The target was segregation and condensation protein B from Ignavigranum ruoffiae.

Target sequence: MLIKRIAALIFVAGDQGISLNEIANILDKSPTVIRQQIEFLQEKVSQSDWIPVELKEYNQLYRWVTQEAYAEDIVKWARNPINQKLSRAQVETLAIIAYRQPITRMSIDQIRGVSSQNMIQRLIQRNLVEIVGEVESPGRPHLYGVSDYFMDYFGLKSLDDLPPLRDLALNAELAESNLFSLKHWTPEQEQSLFEEE

Starting nanobody, numbered sequentially along the chain: QVQLVESGGGLVQPGGSLRLSCAASGINFKYATVGWYRQAPGKQRELVARSIRYRTPEYADSVKGRFTISRDNDKSTVYLQMNSLKPEDTAVYYCNIYIDYGPEYGSRESWGQGTQVTVSS

Predicted complex (target, then binder):
């Protein structure tokens, strides 16, 4: 229970890592209790024949890292262009689609103020966005929406649980190879992106 | 060319159960808002349940906990499981499909023909 909550926080923190004190604050537990649980977790993971990762601490930050035995596979995976982290423009476009779907490219462009064609193509390549249909009008413009993979990527059971735009970057790290940070949005910019129904 | 075909209505005793089905064609069902409305004699049509893709279903307070909406996107079919039926649930039940394409393209809405549900001893 507590050990799984700790493991989950370290998993979500990704390459950025998470400190003992940060875990303690989030879980409302003493740092001593958290340290004891981390040491127990490290022991159980190291004794498992099934788990390909290790729990490591660097500069007082905890991370899950892959065991050295699998390094070559990870290098091959990381060099695949489709596995590169999302740009800020891609995250912005993704958030608009998630909140406004089904939506046309023209509407996305109006919200962003710039062309979104390349961003949408990249998100489709990542299987985060899909073409969900066409508007029945001249030109038959495509409609876009988020995929089932998007829901897994962000760990969502419902779009009702989707965090505010500025917090989206904190959850998007799950698939990124390196640090990811969303461009800082002002509250006014966030409000203008999400029109009320 | 949206077509909606409801089925599953009928006569049932209080406390009984019915399952309504609505098969849709001619629309992008997966991304549509689908739902059930009902209209009792002399009353206005009211929302019973609504399913929005990837969002928590909405229910009228009078049916919450007793009715469950579900959908099968592969079959383009929405269901309403009605349990613990009461005489006040007696009404014609209508399937509804709705998509909002935004201000440039407007919205599309279609209704089924309705299926009668009668709850009486």
């Amino acid at each position: 229970m507590l050990i799984k909550r700790i493991a989950a926080l370290i998993f979500v923190a990704g390459d950025q890592g998470i400190s003992l004190n940060e875990i303690a604050n989030i879980l409302d537990k003493s740092p001593t209790v958290i340290r004891q649980q981390i040491e127990f977790l490290q022991e159980k993971v190291s004794q498992s024949d099934w788990i390909p990762v290790e729990l490591k601490e660097y500069n007082q930050l905890y991370r899950w890292v892959t065991q050295e035995a699998y390094a070559e596979d990870i290098v091959k995976w990381a060099r695949n262009p489709i596995n590169q982290k999302l740009s800020r423009a891609q995250v912005e476009t993704l958030a608009i689609i998630a909140y406004r779907q089904p939506i046309t490219r023209m509407s996305i462009d109006q919200i962003r103020g710039v062309s979104s064609q390349n961003m949408i193509q990249r998100l489709i390549q990542r299987n985060l966005v899909e073409i969900v249909g066409e508007v029945e009008s001249p030109g038959r413009p495509h409609l876009y929406g988020v995929s089932d993979y998007f829901m897994d990527y962000f760990g969502l059971k419902s779009l009702d649980d989707l965090p505010p735009l500025r917090d989206l970057a904190l959850n998007a790290e799950l698939a990124e190879s390196n640090l990811f940070s969303l461009k800082h949005w002002t509250p006014e910019q966030e409000q203008s992106l999400f029109e009320e129904e | 060319q949206v077509q909606l075909v409801e089925s599953g209505g009928g006569l049932v005793q209080p406390g009984g159960s019915l399952r309504l089905s609505c098969a849709a064609s001619g629309i992008n069902f997966k991304y549509a808002t689908v739902g059930w409305y009902r209209q009792a004699p002399g009353k206005q049509r009211e929302l019973v349940a609504r399913s929005i893709r990837y969002r928590t279903p909405e229910y009228a307070d009078s049916v919450k906990g007793r009715f469950t909406i579900s959908r099968d996107n592969d079959k383009s079919t929405v269901y309403l499981q009605m349990n613990s039926l009461k005489p006040e649930d007696t009404a014609v039940y209508y399937c509804n499909i709705y998509i909002d394409y935004g201000p440039e393209y407007g919205s599309r809405e279609s209704w089924g023909q309705g299926t009668q549900v009668t709850v009486s001893s």

All structures and outcomes described here were computed by a predictive model, and none was measured experimentally.

## Variant 1: Y54N

With Y54N in CDR2, the nanobody was predicted to bind about as tightly as before. The tyrosine had rested against target V146, M151 and L159 and hydrogen-bonded to D148. Asparagine lost V146, D148 and a backbone bond to S158, but kept M151 and L159, including the main-chain hydrogen bond with L159. The tyrosine's extra contacts apparently brought little net benefit. The starting sequence remained the working design.

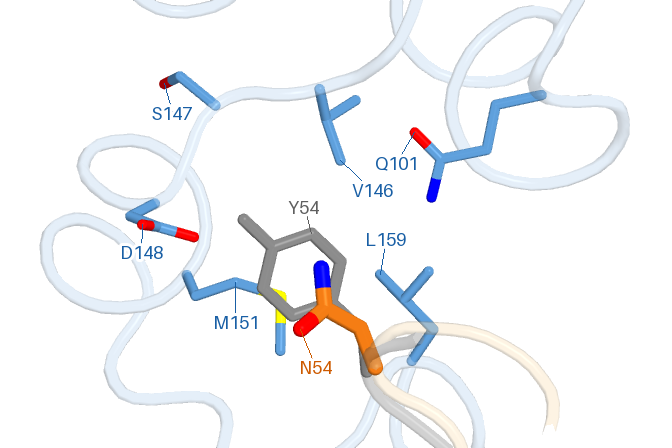
Y54N near target V146, D148, M151 and L159, with the old side chain in gray, the new one in orange and target residues in blue. These views use one predicted model apiece and draw its polar contacts as dashes; the text counts only contacts that most of the models share.

## Variant 2: T56S

The CDR2 replacement T56S left predicted binding essentially unchanged. Serine, like threonine, hydrogen-bonded to target D160 through both its backbone and its hydroxyl, so the threonine methyl group seemed dispensable. The replacement was not kept.

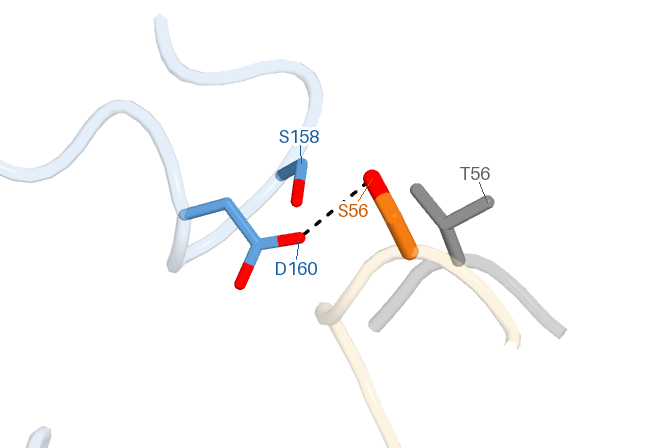
T56S beside target S158 and D160.

## Variant 3: T56Y

The T56Y variant was predicted to bind more tightly. Threonine had engaged only target D160. Tyrosine lay along S158, D160 and D161, hydrogen-bonded to S158 and D160 through its backbone, and reached D161 with its hydroxyl. A broad ring tipped with a hydrogen-bond donor probably suited this acidic stretch. This became the working design.

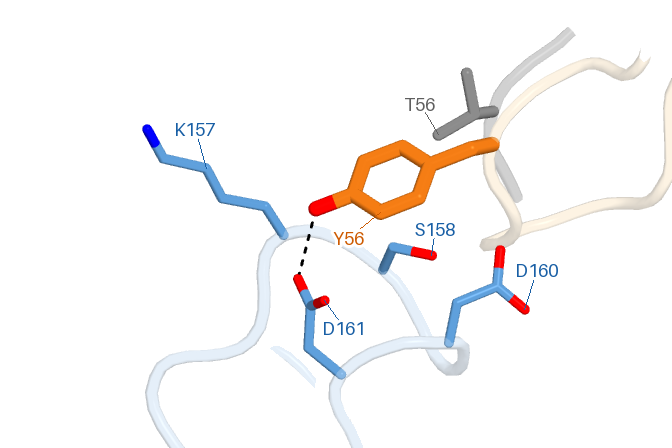
T56Y with target K157, S158, D160 and D161.

## Variant 4: N28W

N28W, in CDR1, made no clear difference to predicted binding. Asparagine had hydrogen-bonded to the backbone of target V132, whereas tryptophan leaned against V132 and G133. The new surface contact may simply have offset the lost bond, and N28 stayed.

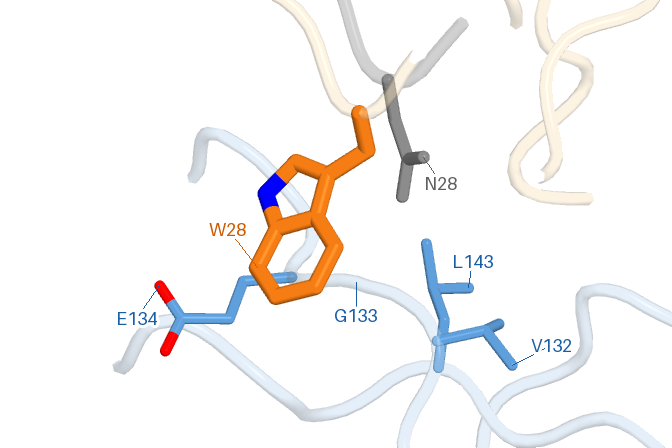
N28W near target V132, G133, E134 and L143.

## Variant 5: Y31F

Predicted binding also held steady with Y31F in CDR1. Phenylalanine preserved the ring contacts with target Q101 and V132 but gave up the hydrogen bonds to E130 and the V146 backbone. Those bonds may have been worth little more than the hydroxyl's bonds to water. The working design retained Y31.

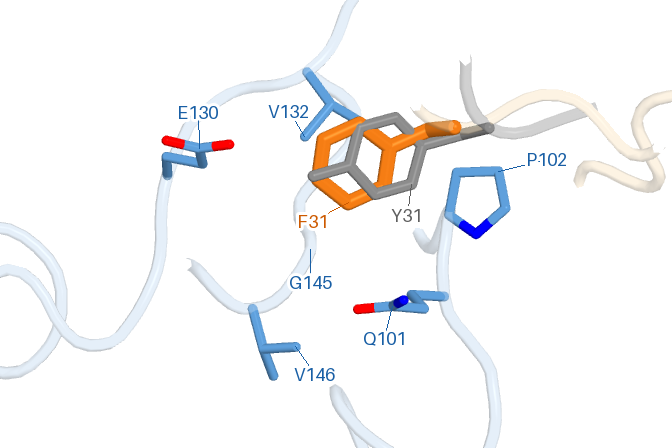
Y31F among target Q101, E130, V132 and V146.

## Variant 6: I99R

The CDR3 variant I99R was predicted to bind about as well as the working design. Isoleucine had only grazed target P102. Arginine formed a salt bridge with target E136, and nanobody R108 gained a hydrogen bond to the backbone of that glutamate. The added contacts gave no evident return, perhaps because water competes well for surface charges. I99R was set aside.

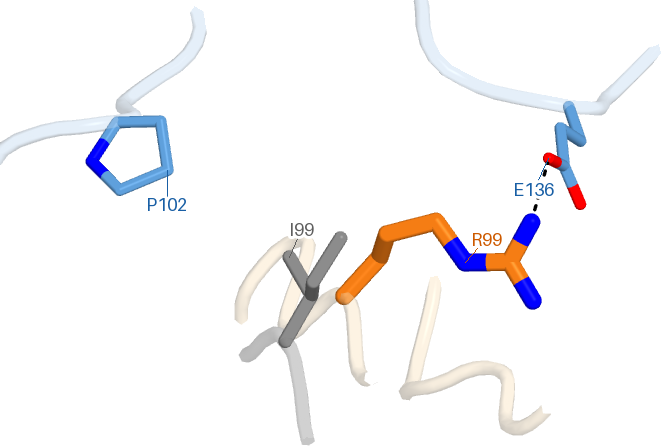
I99R with target P102 and E136.

## Variant 7: Y54L

Tighter binding was predicted for Y54L. Leucine nestled against target V146, M151 and L159 and kept the main-chain bond with L159, while shedding the tyrosine's contacts with S147, D148 and S158. Unlike asparagine, it offered a wholly nonpolar side chain and still reached V146, which plausibly made it a better match for this hydrophobic patch.

Other nanobody residues adjusted as well. R53 traded its salt bridge with target D148 for one with E130 and a hydrogen bond to the V146 backbone. Nanobody Y31 lost target Q101 and V146, and nanobody D100 met target P102. These shifts may have contributed. The working design now carried Y54L/T56Y.

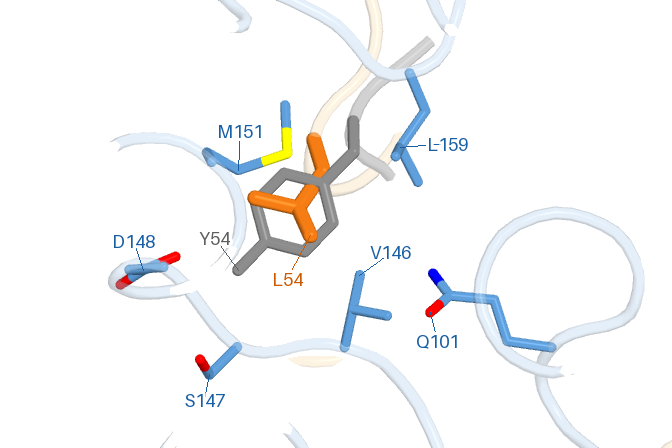
Y54L with target V146, D148, M151 and L159.

## Variant 8: R55S

With R55S in CDR2, the design was predicted to bind much more weakly. Arginine had stretched along target L159 and D160 and formed a salt bridge with D160; serine merely brushed this segment. Nanobody L54, D100 and E104 also lost contacts with target V146, P102 and T104, respectively. The arginine's reach and charge likely helped seat the binder, and it was retained.

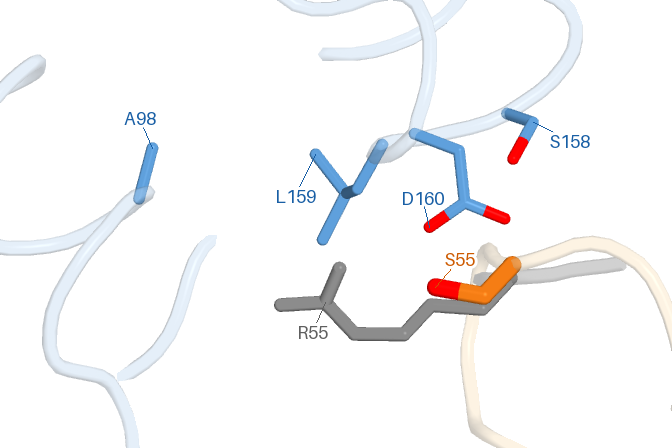
R55S near target S158, L159 and D160.

## Variant 9: Y56T

The reversion Y56T was predicted to bind more weakly. Threonine hydrogen-bonded to target D160 but lacked the ring's contacts along S158, D160 and D161 and the hydroxyl bond to D161. Nanobody L54 also slipped away from target V146. The tyrosine thus appeared to remain useful alongside leucine, and it stayed.

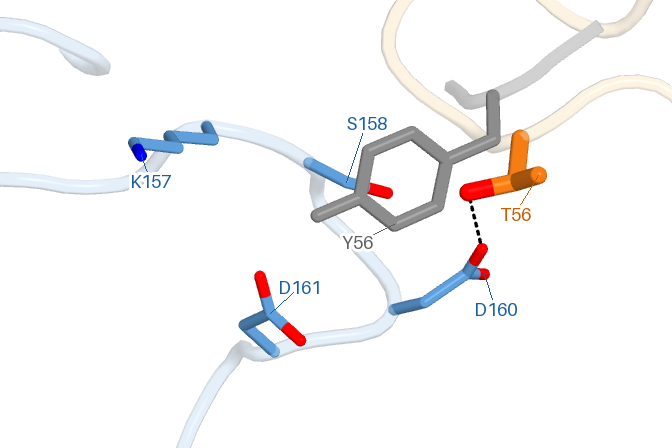
Y56T beside target S158, D160 and D161.

## Variant 10: L54K

L54K weakened predicted binding. Lysine still touched target V146, M151 and L159, kept the main-chain bond, and added contact with S147 and a salt bridge with D148. The cost of bringing a charge into a largely nonpolar site may have outweighed that bridge. Nanobody D100 and E104 also lost contacts with target P102 and T104. The working design kept leucine.

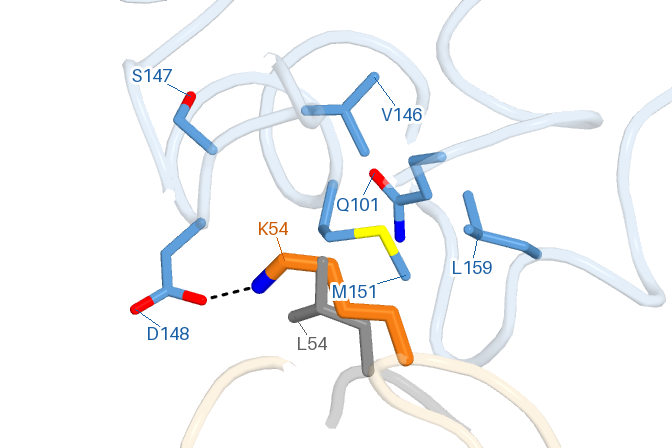
L54K with target V146, S147, D148, M151 and L159.

## Variant 11: Y56H

The Y56H variant was predicted to bind more weakly than the working design. Histidine preserved the backbone bonds and surface contacts with target S158 and D160 but no longer reached D161. A ring alone therefore seemed insufficient, suggesting that tyrosine's length and hydroxyl mattered. Y56H was dropped.

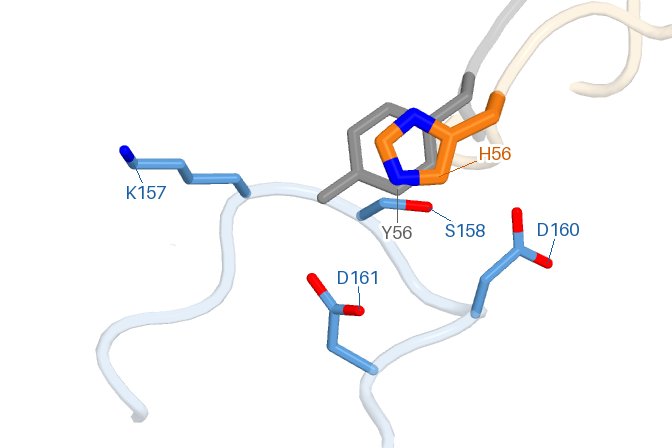
Y56H near target S158, D160 and D161.

## Variant 12: R55N

Much weaker binding was predicted for R55N. Asparagine touched target D160 and hydrogen-bonded to it, but the salt bridge and the contact with L159 were gone. Together with the serine result, this suggested that a short neutral side chain could not stand in for arginine, although neither variant separated charge from length. R55 remained.

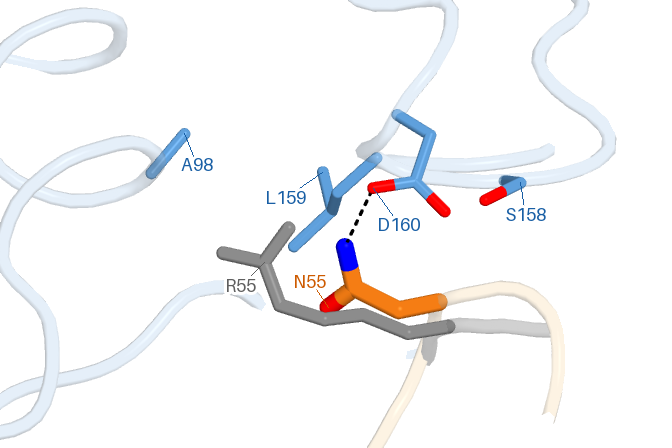
R55N beside target S158, L159 and D160.

## Variant 13: L54W

With L54W, the nanobody was predicted to bind far more weakly. Tryptophan kept target M151 and L159 and gained contact with D148 and a backbone bond to S158, but lost V146. Nanobody Y31 shifted from target E130 toward Q101, P102 and V146. The site had accommodated tyrosine, but the larger indole may have been too bulky to sit well. The replacement was discarded.

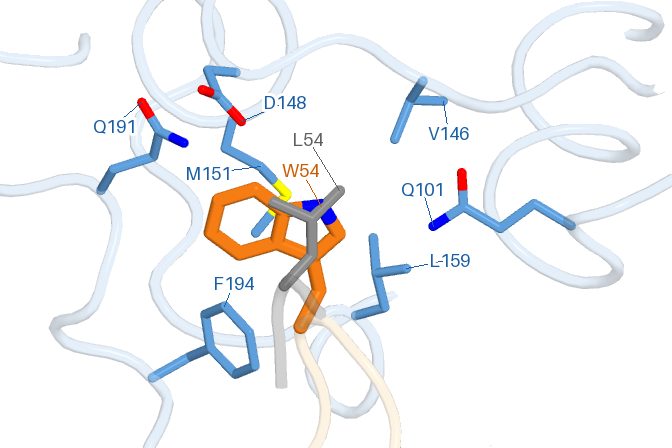
L54W among target Q101, V146, D148, M151 and L159.

## Variant 14: Y56A

Y56A caused a large drop in predicted binding. Of the tyrosine's contacts, only the backbone bond to target D160 survived. Alanine fared worse than threonine or histidine, probably because it offered neither a side-chain hydrogen bond nor a ring to cover the surface. The working design was unchanged.

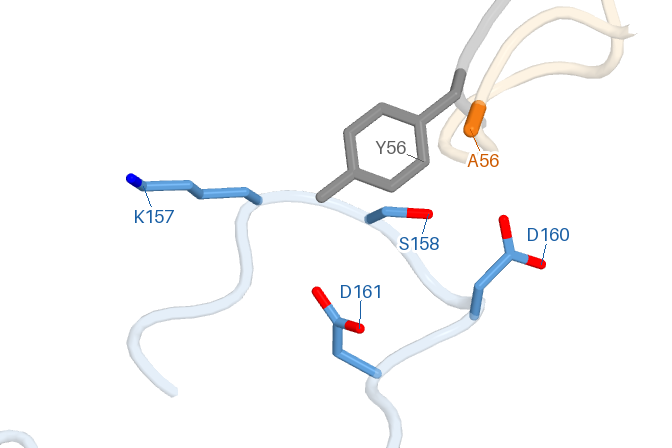
Y56A with target S158, D160 and D161.

## Variant 15: K30L

In CDR1, K30L gave a variant predicted to bind more weakly. Lysine had formed a salt bridge with target E130, whereas leucine found no lasting partner. Nanobody Y31 also lost contact with E130. A positive charge seemed to suit this acidic neighborhood, and K30 was kept.

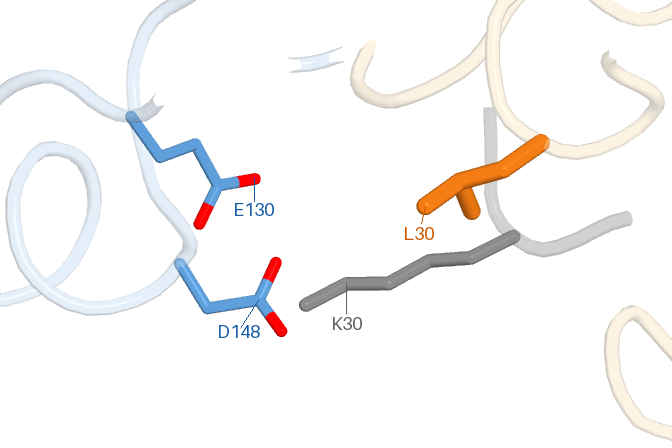
K30L near target E130 and D148.

## Variant 16: D100N

The CDR3 variant D100N was predicted to bind more tightly. Aspartate and asparagine both rested against target P102, so the contacts did not explain the gain. Removing a negative charge near an acid-rich target surface may have helped. The replacement was carried forward.

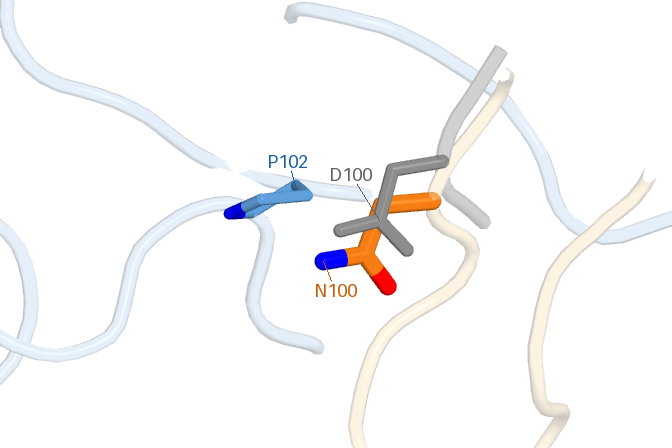
D100N beside target P102.

## The resulting design

The best design carried Y54L/T56Y/D100N. It was predicted to bind much more tightly than the starting nanobody, and its interface was modelled with confidence.

Final sequence: QVQLVESGGGLVQPGGSLRLSCAASGINFKYATVGWYRQAPGKQRELVARSIRLRYPEYADSVKGRFTISRDNDKSTVYLQMNSLKPEDTAVYYCNIYINYGPEYGSRESWGQGTQVTVSS

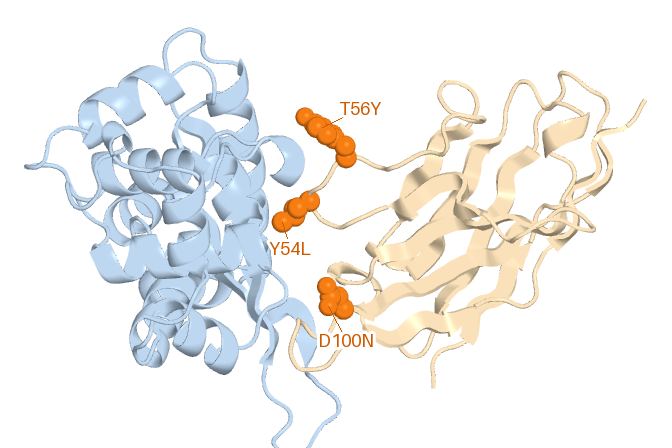
The final complex, with the target in pale blue, the nanobody in pale orange and the side chains that differ from the start as orange spheres.

## What the target asked of a binder

The predictions favored three adjacent CDR2 residues with distinct jobs. Nanobody position 54 did best with a compact hydrophobic leucine against target V146, M151 and L159. Position 55 called for a long, positive arginine at target D160. Position 56 preferred tyrosine, which spanned target S158 to D161 and hydrogen-bonded to D161.

Around this core, lysine was favored over leucine at nanobody position 30, although its salt bridge was not evident in the final model, and neutral asparagine over aspartate at 100. Nanobody Y31 and R53 engaged target E130. In CDR3, Y101 and Y105 covered the surface around target V135, and E104 hydrogen-bonded to target T104 and S107, but these CDR3 positions and R53 were never varied.

The predictions argued against lysine or tryptophan at nanobody position 54, short neutral residues at 55, and smaller side chains at 56. Extra polar contacts were no guarantee of improvement: new salt bridges from positions 54 and 99 brought no predicted gain, while leucine at 54 did better despite giving up tyrosine's side-chain hydrogen bonds.